# A nanobody against a phage tail assembly chaperone

Our target is a phage tail assembly chaperone protein (E, or 41 or 14) from Chitinophaga, or possibly one domain of it. The site is mostly helical, with a hydrophobic patch, several charged side chains and a short loop that carries a tyrosine.

Here is the target sequence: MNEGTNEKKMPLRSVSVRIGNNDYTINYPNTGQLIDIDVLKAQFSGGNYEKLKYSYDAGFLRSAVTIDAVATLNVLLPQLREDLTVKSLFALDRDKMEMVLQAYISTVVPWFEEWDKLLAVPNDKQP

And here is the starting nanobody: QVQLQESGGGLVQPGGSLRLSCAASGFELDFVVLSWVRQAPGEGREWVSSINTPGDVTYYADSVKGRFTIARDNVKNTLYLLMDSLKSDDTAVYYCARRSILARRYDSWGQGTQVTVSS

A model of the two together, with the target as the first chain:
Amino acid sequence: MNEGTNEKKMPLRSVSVRIGNNDYTINYPNTGQLIDIDVLKAQFSGGNYEKLKYSYDAGFLRSAVTIDAVATLNVLLPQLREDLTVKSLFALDRDKMEMVLQAYISTVVPWFEEWDKLLAVPNDKQP
Amino acid sequence: QVQLQESGGGLVQPGGSLRLSCAASGFELDFVVLSWVRQAPGEGREWVSSINTPGDVTYYADSVKGRFTIARDNVKNTLYLLMDSLKSDDTAVYYCARRSILARRYDSWGQGTQVTVSS
């Protein structure tokens, strides 16, 4: 029998993300970590994160995604800098940064979207 | 300028199949979510399916799971919706839409393609 569920499933409290040849476990951020991520987004963007996030310009949008990823990973996966042998993820060469961004986009972004949907008032069926 | 153009709609019998296409131009496909949204006559818009930038994560509305398949071809800048086991309830105008992966609201829409499922 196929098990369909009629009840809303809770998102996982942790997720495994593969970056390069390593698997990392990331826990959903607590309140302090969420604040730390937001502060880093503001710092890295010079207060312009929201503008970059909604830009039609490909370069600005890439910058917003990069800032989002680095702010989040600095807080939730601080050992990644050491594993990639950089003092800052912004110092990664383009090919290494692309690897990090693709992993982030494929796993972490959809996982945060699941949490955002659960915690918001459910009046929107968009993903 | 950003443009999305749907094609492949038509009249089909219940149980039939259709393949919709959405040609995308004026933007890179990186860092966006592409979606199919449909609107039946006299109804609001209903989200159908989404696919992320890498193309490896897909989402479906419960009403279409197991029957519809979303795919993208980054070389052709084209989004597809493969619709199988069509029902009369699937009759709608189907729109292609895009949003930033960081945003909740779609910022670009196509003009739509009509799908009619009727015996």

Every structure and outcome we discuss is computed, so take the effects on binding as a model's plausible guesses rather than measurements. Residues are numbered sequentially along each chain, without an antibody numbering scheme.

At the start, the binder's F31 in CDR1 and I101 and L102 in CDR3 cover the patch around target V65 and I105. CDR2 lies along target I105, S106 and P110. Binder R99 and R104 form salt bridges with target E113 and D116, while binder R98 and D107 meet the loop at target Y56.

1. We begin with G55->A in CDR2, where the glycine has no consistent contact with the target. The replacement is predicted to improve binding, and this variant becomes the running best. Alanine rests against target I105, and binder R98 gains a hydrogen bond to the backbone of target S55. The added methyl probably fills a small space beside the hydrophobic patch.

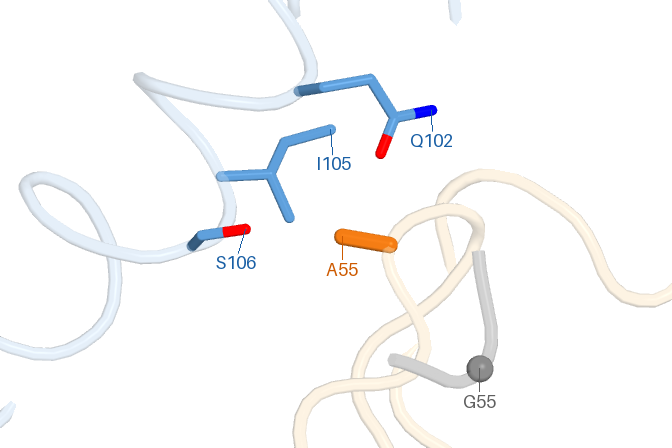
G55->A near target Q102, I105 and S106, with the old binder laid onto the new pose, the old residue gray, the new one orange and target residues blue. In every panel, a dashed line is a polar contact in that particular model; the discussion ignores those that don't recur across predictions.

2. Next is F31->D in CDR1. The phenylalanine lies against target L61, R62, V65 and I105. This variant is far less likely to bind, by the model. Aspartate still reaches L61 and V65 and forms a salt bridge with R62, and binder F27 picks up target Y56, but the I105 contact goes. A charge pair apparently cannot make up for taking a ring off this largely nonpolar surface.

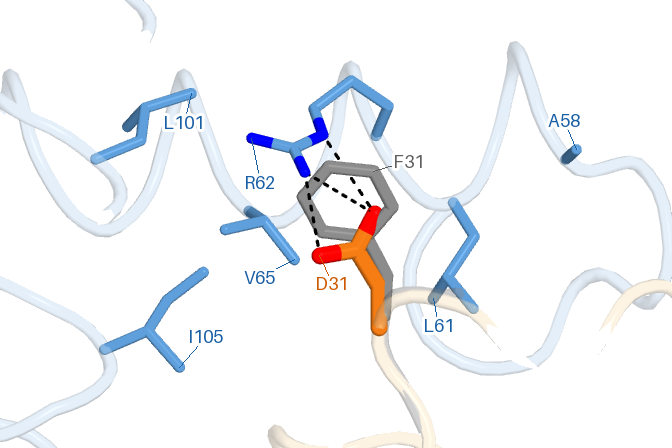
F31->D among target A58, L61, R62, V65, L101 and I105.

3. In CDR3, L102->K replaces a leucine that sits among target Y49, K53, A64, V65 and D68. The change is predicted to impair binding severely. The model cannot place the variant reliably, so we have no new contacts to read. Lysine may be too long for this space, and its charge may be unwelcome near target K53.

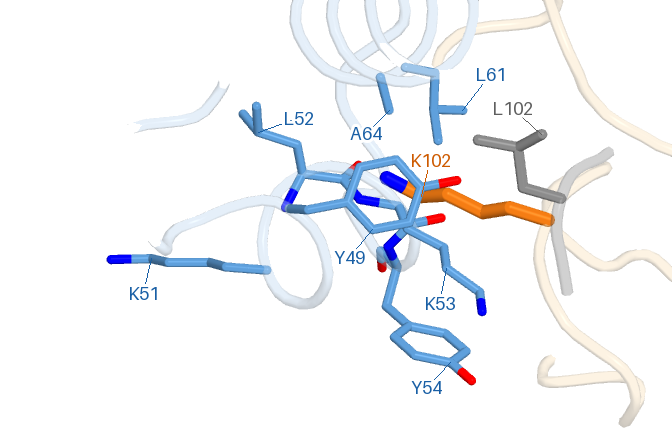
L102->K laid onto the earlier design's pose, near target Y49, K53, Y54 and A64.

4. Now consider R98->Y. This CDR3 arginine leans on target Y56 and hydrogen bonds to the backbone of target S55. The modelled interface deteriorates sharply. Tyrosine keeps the Y56 contact but lacks the hydrogen bond, which suggests that a rigid ring cannot present a donor where the long, flexible arginine does.

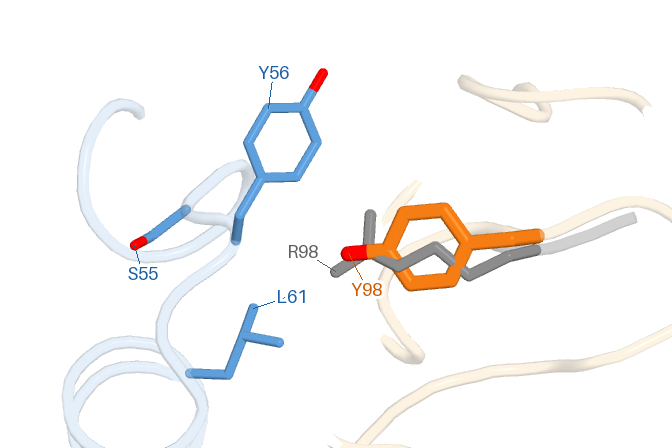
R98->Y beside target S55, Y56 and L61.

5. Back in CDR1, F27->I replaces a ring that only grazes target Y56. The change is predicted to be harmless but no help, so the running best stays. Isoleucine makes no lasting contact with the target, and there was presumably little to lose here.

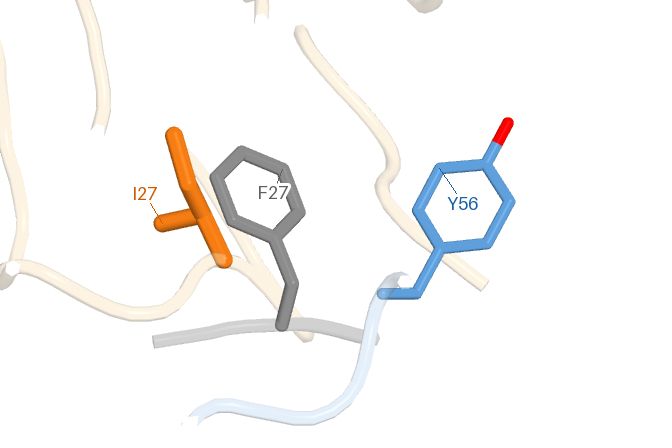
F27->I with target Y56.

6. With L102->Y, an aromatic ring takes the leucine's place among target Y49, K53, A64, V65 and D68. This is predicted to diminish binding greatly. No dependable bound arrangement emerges, so contacts cannot tell us why, though the ring may simply need more room than the site offers.

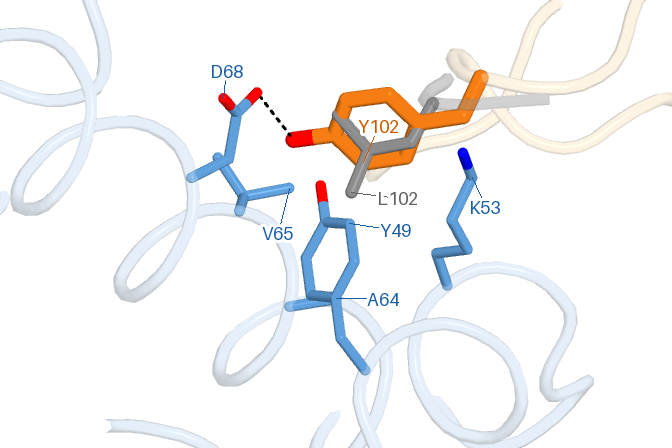
L102->Y with target Y49, K53, A64, V65 and D68.

7. R98->H puts histidine where arginine engages target S55 and Y56. The replacement is predicted to be harmful. Histidine only brushes Y56 and makes no bond to the S55 backbone, probably because it is too short to span the gap.

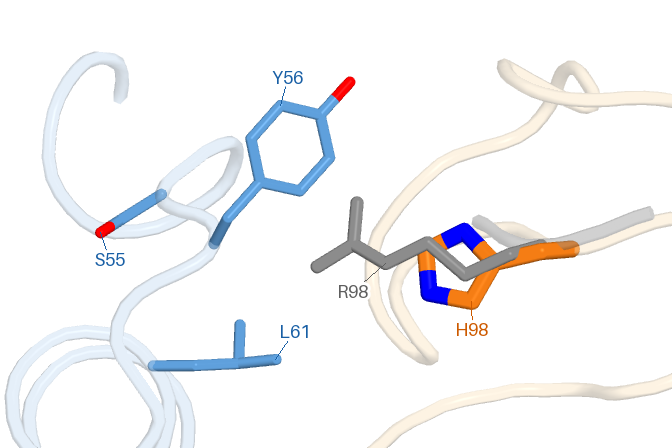
R98->H near target S55, Y56 and L61.

8. Farther along CDR3, Y106->H changes a tyrosine with no steady partner on the target. Predicted binding is about the same, and we keep the tyrosine. Histidine makes only glancing contact with P127, the target's last residue, so this position seems peripheral.

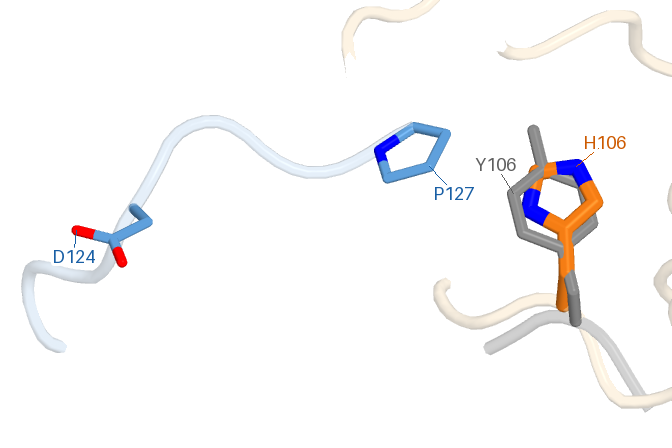
Y106->H with target D124 and P127.

9. This variant combines Y59->F and R98->E. The CDR2 tyrosine just reaches target P110, while the arginine holds target S55 and Y56. Together they are predicted to be very harmful, and the model finds no convincing placement. We cannot separate their effects, but the other replacements at position 98 cast suspicion on glutamate, which reverses the charge and cannot donate a hydrogen bond.

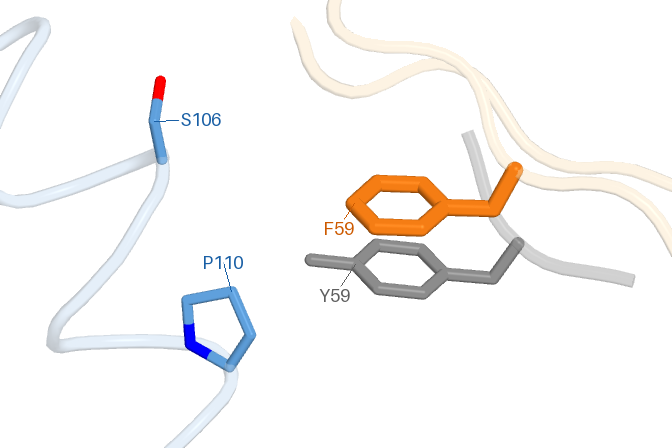
Y59->F, one of the paired replacements, near target S106 and P110.

10. R98->F sets a purely hydrophobic ring where arginine meets target Y56 and the S55 backbone. By the model, this variant is much less likely to bind. Its position on the target is uncertain, but phenylalanine has no side-chain donor, which fits the idea that the backbone bond matters.

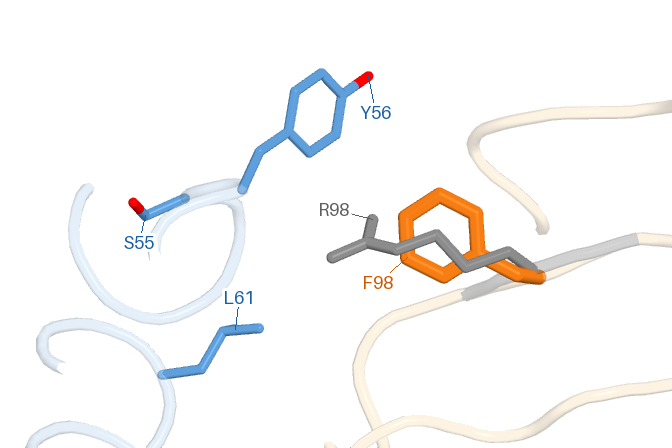
R98->F with target S55, Y56 and L61.

11. I101->L moves a branch in a CDR3 side chain that, in the running best, touches target I105. The modelled interface improves, and we carry the leucine forward along with A55. It reaches target V65, I105 and V109. Its neighbour, binder L102, also gains target V109 while giving up Y49 and A64. Branching farther from the backbone seems to suit the shape of this patch.

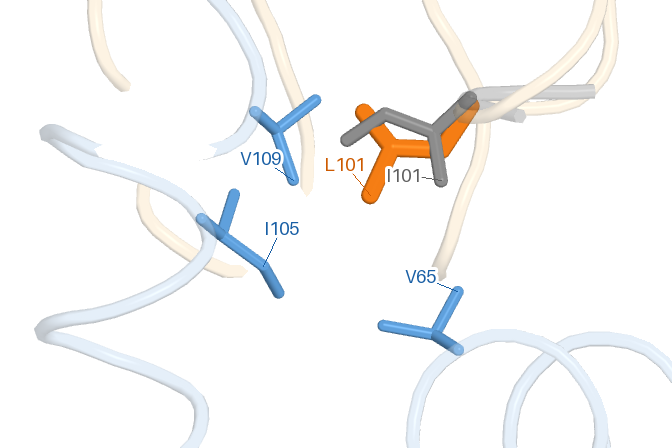
I101->L against target V65, I105 and V109.

12. Next door, S100->W replaces a serine that hydrogen bonds to the backbone of target K53. This is predicted to impair binding badly. Tryptophan contacts target K53, L61, A64 and V65, and binder W47 reaches target P127. However, binder A55 loses target I105, binder L101 loses target V109, and R98 loses its bond to target S55. The large ring probably makes room for itself at their expense.

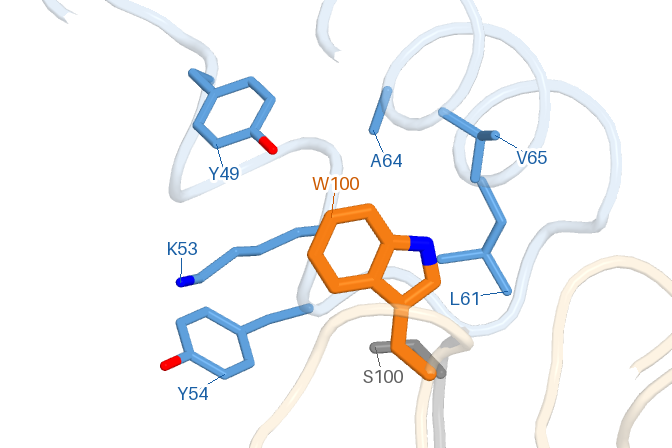
S100->W among target Y49, K53, Y54, L61, A64 and V65.

13. L102->S shortens the leucine that now touches target K53, V65, D68 and V109. The variant is about as likely to bind, by the model, and the running best keeps leucine. Serine stays against K53 and hydrogen bonds to D68 as the binder shifts. Binder W47 and Y59 meet target L119 and P110, and binder N52 hydrogen bonds to target E113, while binder Y106 and W109 leave target P127. The new interactions may offset the lost hydrophobic contact.

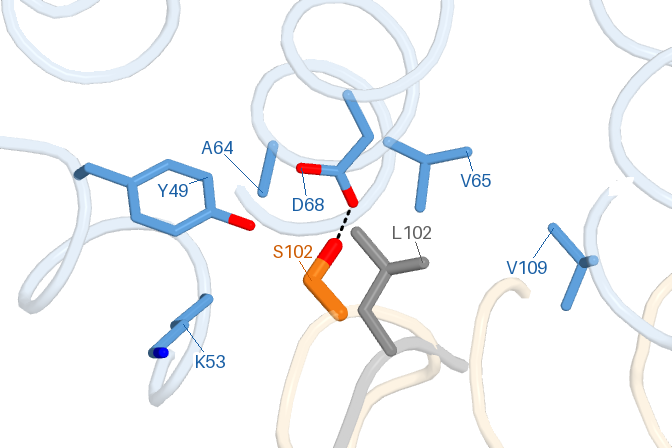
L102->S with target Y49, K53, A64, V65, D68 and V109.

14. We return to L102->Y, this time with leucine at binder position 101. The outgoing side chain touches target K53, V65, D68 and V109. The modelled interface deteriorates greatly. Tyrosine contacts K53 and hydrogen bonds to D68, but binder L101 comes away from target V65, I105 and V109. The likely lesson is that bulk here lifts the neighbouring leucine off the patch.

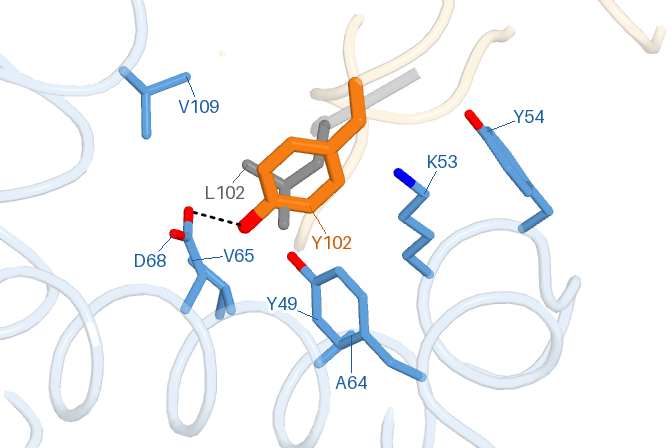
L102->Y near target K53, V65, D68 and V109.

15. Now we pair F31->Y with S100->P. The phenylalanine covers target L61, R62, V65 and I105, and the serine bonds to the backbone of target K53. The pair is predicted to boost binding, and both join the running best. Tyrosine keeps the same partners, proline trades the hydrogen bond for contact with target Y54 and L61, and binder Y106 loses target P127. Proline may stiffen CDR3 while adding compact nonpolar surface, but neither replacement appears alone, so we cannot assign the credit.

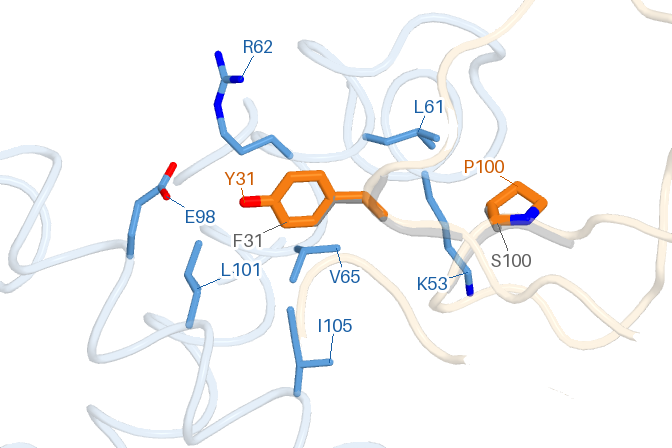
F31->Y and S100->P with target K53, L61, R62, V65 and I105.

16. R98->M offers a flexible, uncharged chain in place of the arginine at target S55 and Y56. It is predicted to diminish binding. Methionine retains Y56 without the backbone bond, and the binder shifts, bringing its F27 against target D57, A58 and L61. Those contacts apparently do not replace the arginine's polar anchor.

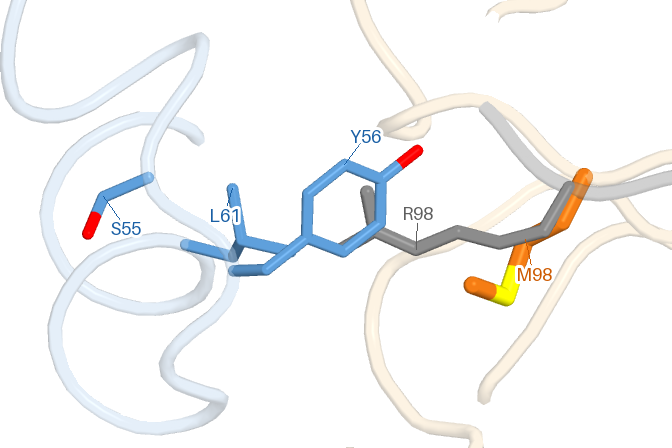
R98->M beside target S55, Y56 and L61.

The best design overall is variant 15, which carries F31->Y, G55->A, S100->P and I101->L. By the model, it is far more likely to bind than the start, and its interface is predicted with confidence.

Here is its sequence: QVQLQESGGGLVQPGGSLRLSCAASGFELDYVVLSWVRQAPGEGREWVSSINTPADVTYYADSVKGRFTIARDNVKNTLYLLMDSLKSDDTAVYYCARRPLLARRYDSWGQGTQVTVSS

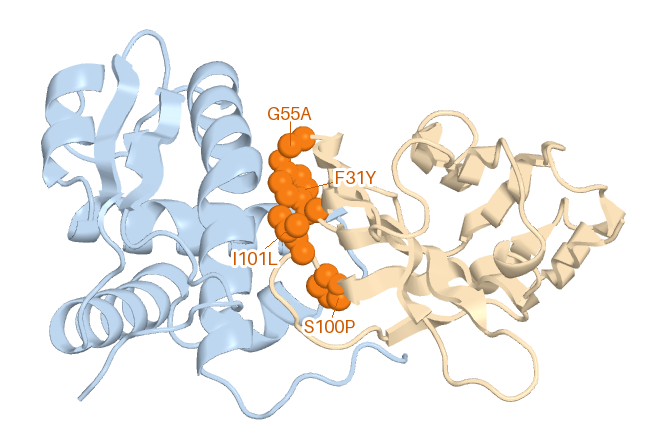
The whole final complex, with the target pale blue, the binder pale orange and the side chains that differ from the start as orange spheres.

So what does this target want? The predictions favor well-fitted hydrophobic cover over target L61, V65, I105 and V109. On the binder, that means an aromatic ring at 31, alanine rather than glycine at 55, and leucine at 101. Proline at 100 is favored in combination with tyrosine at 31. Position 102 takes leucine, though serine does about as well with the binder shifted.

Around that patch, the predictions favor arginine at binder 98, reaching the backbone of the target's loop, over every alternative tried. The salt bridges from binder R99 and R104 to target E113 and D116 persist, although no variant tests them, and binder positions 27 and 106 each tolerate the replacement tried. What the model disfavors is aspartate at 31, tryptophan at 100, and lysine or tyrosine at 102. Judge a larger side chain here by what it displaces as well as by what it touches.